Biochemist: What is the target, and where does the binder sit?

Structural biologist: It is a bacterial YhcH/YjgK/YiaL family protein. The binder, a nanobody, sits across a surface of strands and loops beside a helix. Structures and outcomes here are all predictions, with no binding measurements behind them.

Biochemist: Here are the sequences, numbered sequentially rather than by an antibody scheme.

Target: MILDSLENGSRYFPARSAMRAGLDFINKARAENPPDGRYDLDGENLYAIIQSYATAPVAEKLPESHRKYADIQSLLSGEEAIGWHPVEKLEVDTPYSEEKDIMFYRNAHGETLLLLVPGLFAVFYPHDAHKPGCSIDAPRDVRKIVVKVACP

Starting nanobody: QVQLVESGGGSVQAGGSLRLSCAASGRTVSKLTMAWFRQAPGKERENVAVIRRKSDYAYYAESVKGRFTISRDNAKNTVYLQMNSLKPEDTAVYYCAALKHIVNDERDEYWYDYWGQGTQVTVSS

Predicted structure:
């Protein structure tokens, strides 16, 4: 798991990597404010989703993980908390869906809350369980970019 | 297993009102995120409203905001869509849908596991 400023993004990934291309798209989107939807950056190997939603109470959400993709998450507007926990100690709530590339876990003690605001980015790998879209104090509207980077 | 049955569709003149009902069985509606979607002829299905599980928090499509209200009656295990100031553009088949979890994009039909058969709403000018 990574959480840092977008200004520090080049310190994590080589200039020609898929992760770097994803961060470049995030910075472009911050400047251009494109509409919600799917953006293919390199077919199924690299794509982004821009979505809008309201945050929900932490207690009402479950941690999730992906197997086919790593996530780069960044907000265009609003604020949210993202719960984080390593997957190996979590109990399964909803088995892996091949179609949706998602698995849900039961809530557990030892969750770390990450605060995400515009200008930051987070990276979640398949071994990172994450609970995105959590409210800090009350439901708030957010616009988020999720970049999906294919795992080998 | 959740089953959803819509009712209350029909024909009405522009400016009129209708109330759609979605009766659920197999799980209590308070433990489901419930949504209404609609599909007009020749158009893609679109979200109309969402009411979040365990909450009165609701979303509305911009085209219906201020005119439509989604609500929940836990005693009847039913979700309603009150549709006021109806326009010909509101003519569509309306679908009730349900989701067990809270996902980020609750307006995306992709996430909804359970669907009703749909009920026709026709608004004449």

What does the nanobody mutation N104W, in CDR3, do?

Structural biologist: Computed binding goes down sharply. N104 lies against target Y53 and P132 and hydrogen-bonds to target K61. With tryptophan, the model cannot place the nanobody reliably, so the large ring probably does not fit.

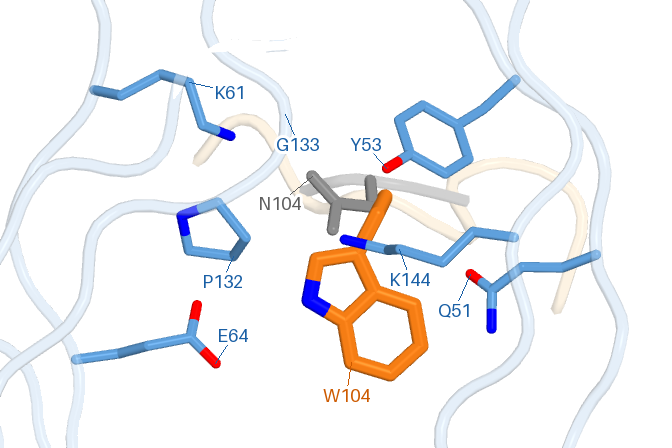
N104W near target Y53, K61 and P132, with the old side chain gray, the new one orange and target residues blue. Only one of the repeated predictions is pictured each time, with dashes for its possible hydrogen bonds; the text counts only contacts that most of the models share.

Biochemist: And L32Y, in CDR1?

Structural biologist: A predicted gain, so it enters the baseline. Neither side chain touches the target consistently, but the backbone of nanobody W111 picks up a hydrogen bond to target K100. The effect may be indirect, through how CDR3 sits.

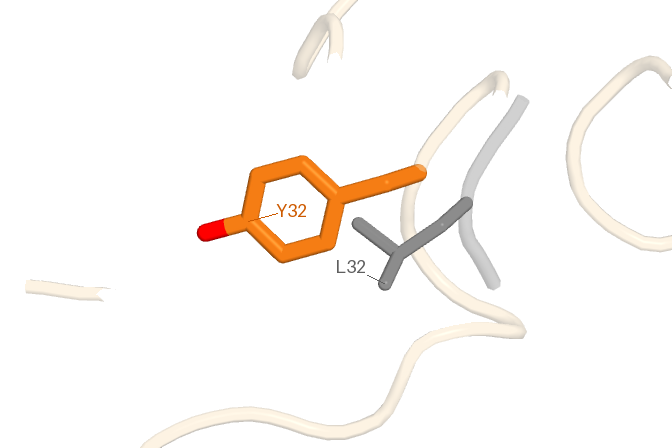
L32Y, with no target residue close enough to draw.

Biochemist: What about N104I?

Structural biologist: Predicted binding is about the same, and the baseline stays. Isoleucine rests on target Y53 and P132 as asparagine does, so this spot seems to accept a modest side chain, polar or not.

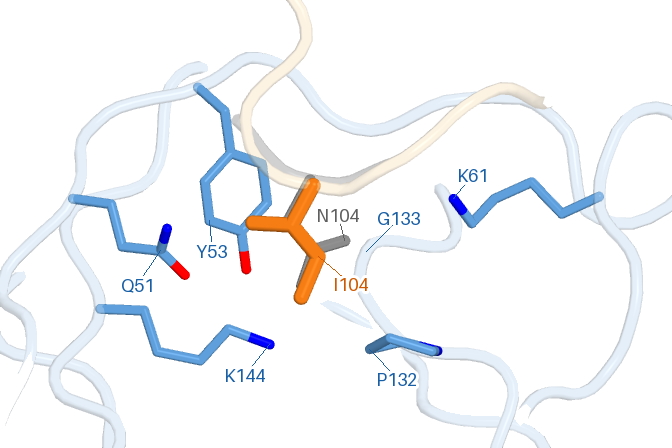
N104I near target Y53 and P132.

Biochemist: How does R52Y, in CDR2, fare?

Structural biologist: It is expected to be a much weaker binder. R52 hydrogen-bonds to the backbone of target A54 and T55 and leans on A54 and A56. Tyrosine leaves no dependable binding pose, perhaps because it lacks arginine's reach and spread of hydrogen-bond donors.

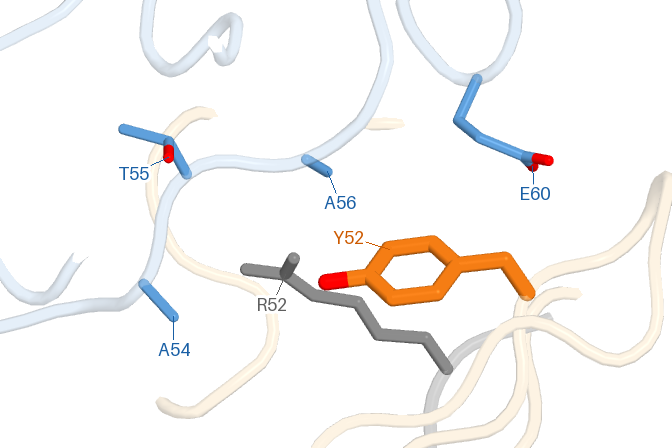
R52Y near target A54, T55 and A56.

Biochemist: And S55Y, in the same loop?

Structural biologist: Computed binding hardly moves. Serine only grazes target E60, whereas tyrosine rests against it, but the added contact brings no clear benefit. Serine stays.

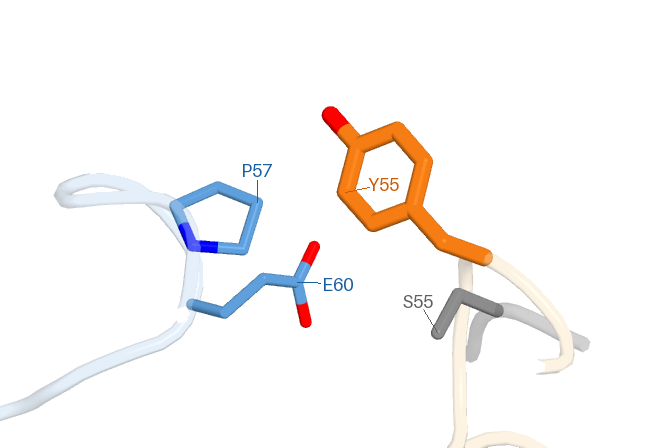
S55Y near target P57 and E60.

Biochemist: What happens with R52K/D113T, spanning CDR2 and CDR3?

Structural biologist: The pair is predicted to weaken binding greatly. In the baseline, R52 grips the target backbone and D113 forms a salt bridge with target K100; the variant has no trustworthy pose. Lysine keeps the charge without arginine's branched tip, and threonine drops the negative charge. Either could be responsible.

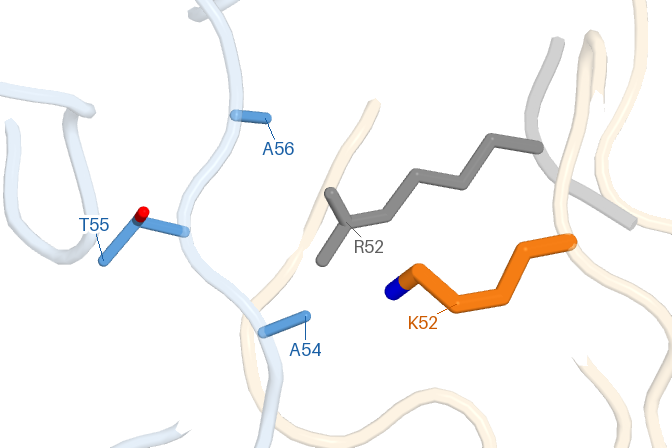
R52K near target A54, T55 and A56.

Biochemist: What does Y110F do in CDR3?

Structural biologist: Predicted binding is stronger, and the mutation is carried forward. Removing the hydroxyl gives up a hydrogen bond to the backbone of target E99, while the ring still lies against target K100. That bond may not repay the cost of stripping water from the hydroxyl.

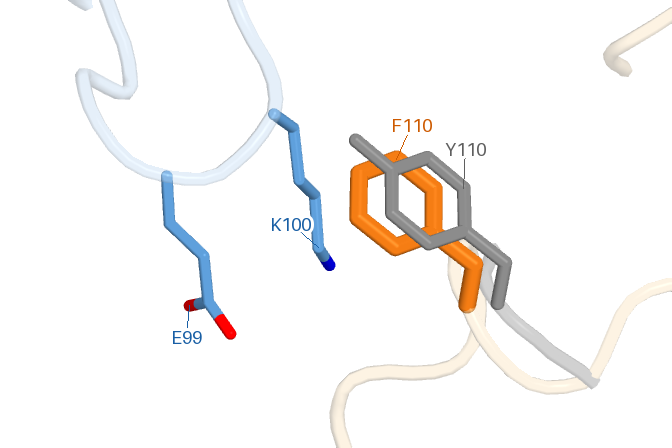
Y110F near target E99 and K100.

Biochemist: And W111Q, next door?

Structural biologist: A large predicted loss. Tryptophan covers target K100 and I102, and its backbone hydrogen-bonds to that lysine, which glutamine merely brushes. Nanobody R52 gains contact with target A54, but F110 comes off target K100 and N104 loses a hydrogen bond to target Y53. The broad ring seems to steady the loop.

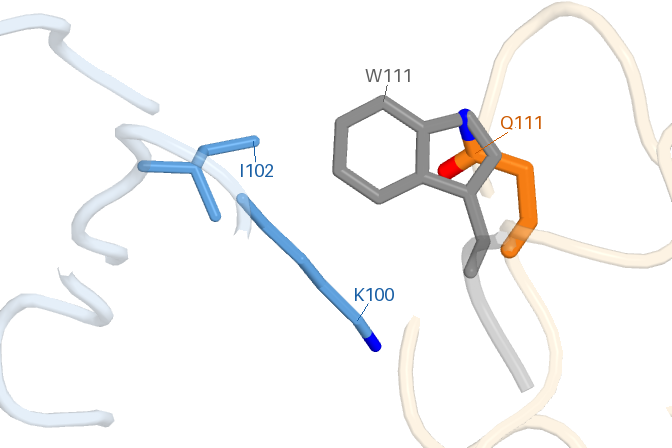
W111Q near target K100 and I102.

Biochemist: How about Y112Q/D113E, further along CDR3?

Structural biologist: Computed binding drops steeply. Y112 only skims target K100, while D113 pairs with its charge, and the variant finds no convincing pose. The lost ring may support the loop, or the longer acid may sit badly; the effects cannot be separated.

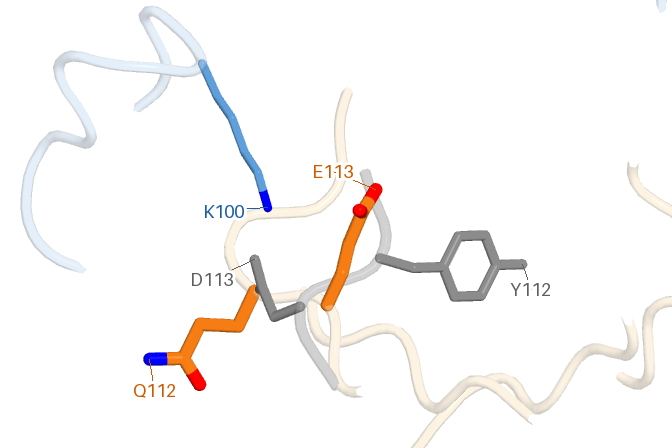
Y112Q/D113E laid onto the baseline's pose, near target K100.

Biochemist: And W111E?

Structural biologist: Predicted binding is far weaker. The backbone hydrogen bond to target K100 survives, but packing on target K100 and I102 disappears, as does the bond from nanobody N104 to target Y53. An acid near that lysine apparently cannot replace a large nonpolar surface.

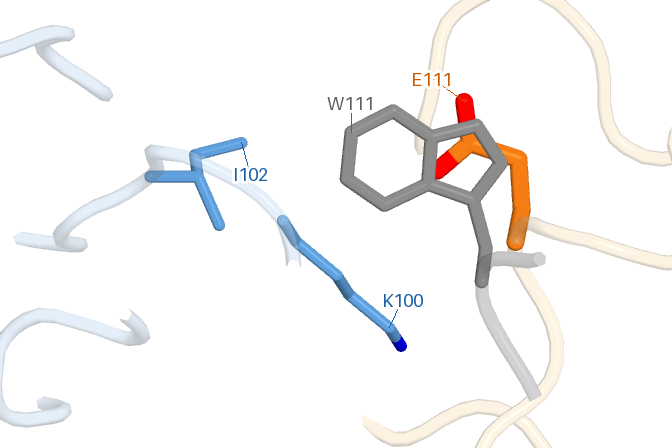
W111E near target K100 and I102.

Biochemist: What comes of R53M/D113N, in CDR2 and CDR3?

Structural biologist: There is little predicted change, so neither is kept. Methionine trades arginine's hydrogen bond to the backbone of target E60 for packing, and asparagine gives up the salt bridge to target K100. Elsewhere, nanobody I102 and N104 gain hydrogen bonds to target E60 and K61, while nanobody K100, H101 and W111 lose polar links to target D93, T94 and K100. These shifts may cancel, and the D113 bridge looks dispensable in this pairing.

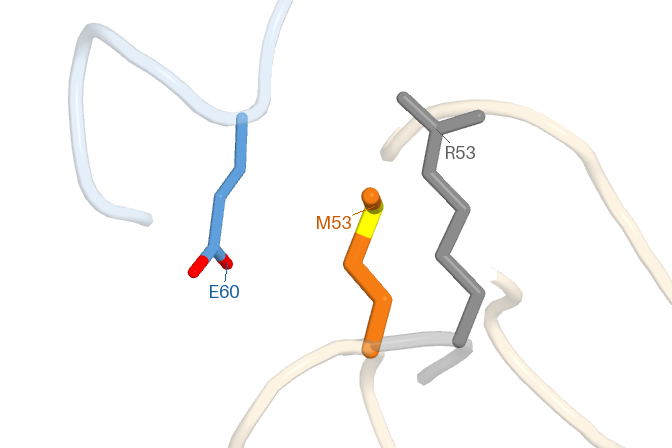
R53M near target E60.

Biochemist: What about D105G, in CDR3?

Structural biologist: Computed binding goes up substantially, making this the baseline. Aspartate presses on target Q51, which glycine scarcely reaches. Nanobody V103 now meets target F104, N104 hydrogen-bonds to target K61, and R107 to the backbone of target S52, although R52 and I102 leave target A56. Shedding the charge or freeing the backbone plausibly lets the loop settle better.

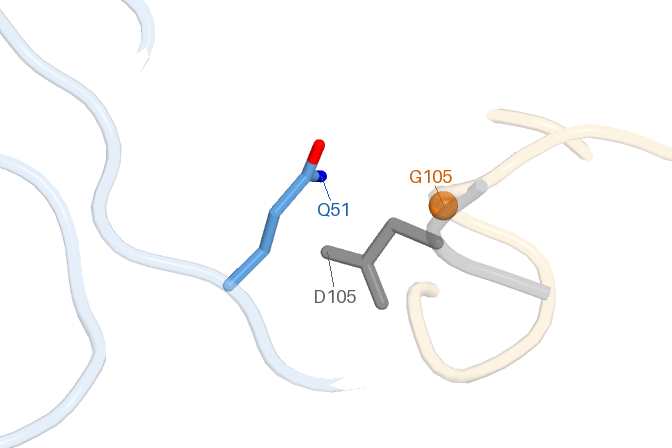
D105G near target Q51.

Biochemist: And K54G, in CDR2?

Structural biologist: Predicted binding is essentially unchanged, so lysine remains. Both residues make only glancing contact with target E60, suggesting that the opposite charges contribute little. Nanobody I102 adds packing on target K61 without evident benefit.

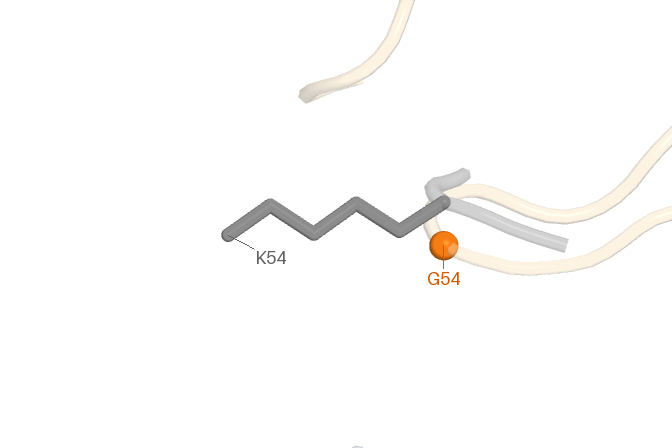
K54G, with no target residue close enough to draw.

Biochemist: How does V103I/N104T, in CDR3, do?

Structural biologist: It is expected to be a stronger binder and becomes the baseline. Isoleucine keeps valine's contact with target F104 and offers more nonpolar surface. Threonine exchanges hydrogen bonds to target Y53 and K61 for one to Q51, staying against Y53 and adding P132. Nanobody I102 also settles against target K61. The fit may be snugger, but neither mutation can be credited alone.

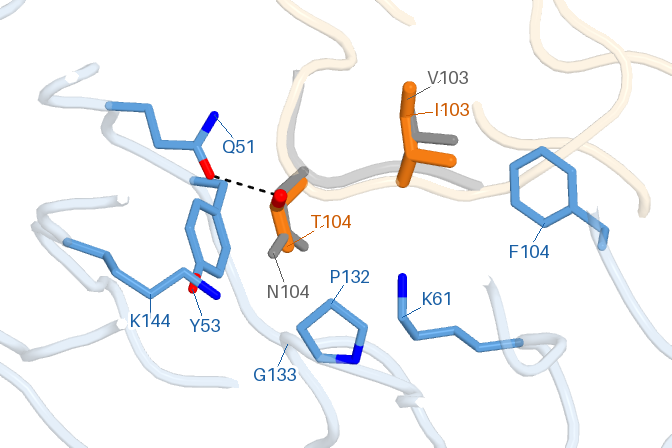
V103I/N104T near target Q51, Y53, F104 and P132.

Biochemist: And W111Y?

Structural biologist: It is predicted to weaken binding, so tryptophan stays. Tyrosine retains the backbone hydrogen bond to target K100 but not the packing on target K100 and I102, and nanobody R107 loses its bond to target S52. A smaller aromatic ring seems insufficient.

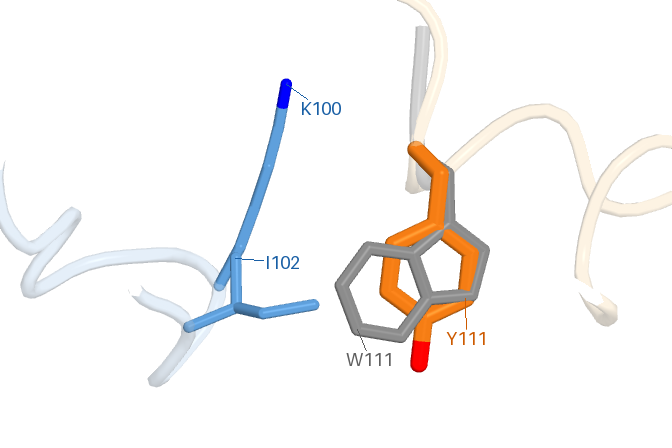
W111Y near target K100 and I102.

Biochemist: Which design is best overall?

Structural biologist: The one carrying L32Y/V103I/N104T/D105G/Y110F. Its predicted binding is much stronger than at the start, and its interface is modelled with confidence.

Final nanobody: QVQLVESGGGSVQAGGSLRLSCAASGRTVSKYTMAWFRQAPGKERENVAVIRRKSDYAYYAESVKGRFTISRDNAKNTVYLQMNSLKPEDTAVYYCAALKHIITGERDEFWYDYWGQGTQVTVSS

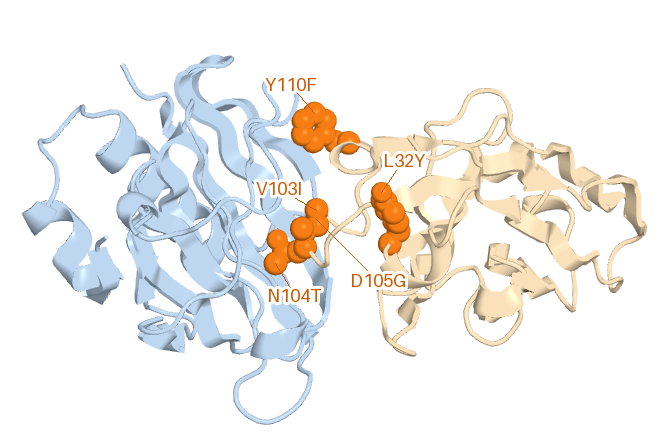
The final complex, with the target pale blue, the nanobody pale orange and side chains that differ from the start as orange spheres.

Biochemist: So what does this target want from a binder?

Structural biologist: The predictions favor an interface carried mainly by CDR3. They prefer tryptophan at 111, covering target K100 and I102, and phenylalanine at 110 against the same lysine. Glycine suits 105, and isoleucine at 103 with threonine at 104 suits target F104, Q51, Y53 and P132. Outside CDR3, they favor arginine at 52 for the backbone of target A54 and T55, and tyrosine at 32, probably as indirect support.

Nanobody K100, H101, I102 and R107 also contact the target, at D93, T94, E60, K61 and S52, but are never varied. Positions 54 and 55 appear tolerant. The predictions argue against shrinking W111, putting tryptophan at 104, replacing R52, or making the Y112Q/D113E pair. They also caution against keeping a side chain merely for its hydrogen bond or salt bridge.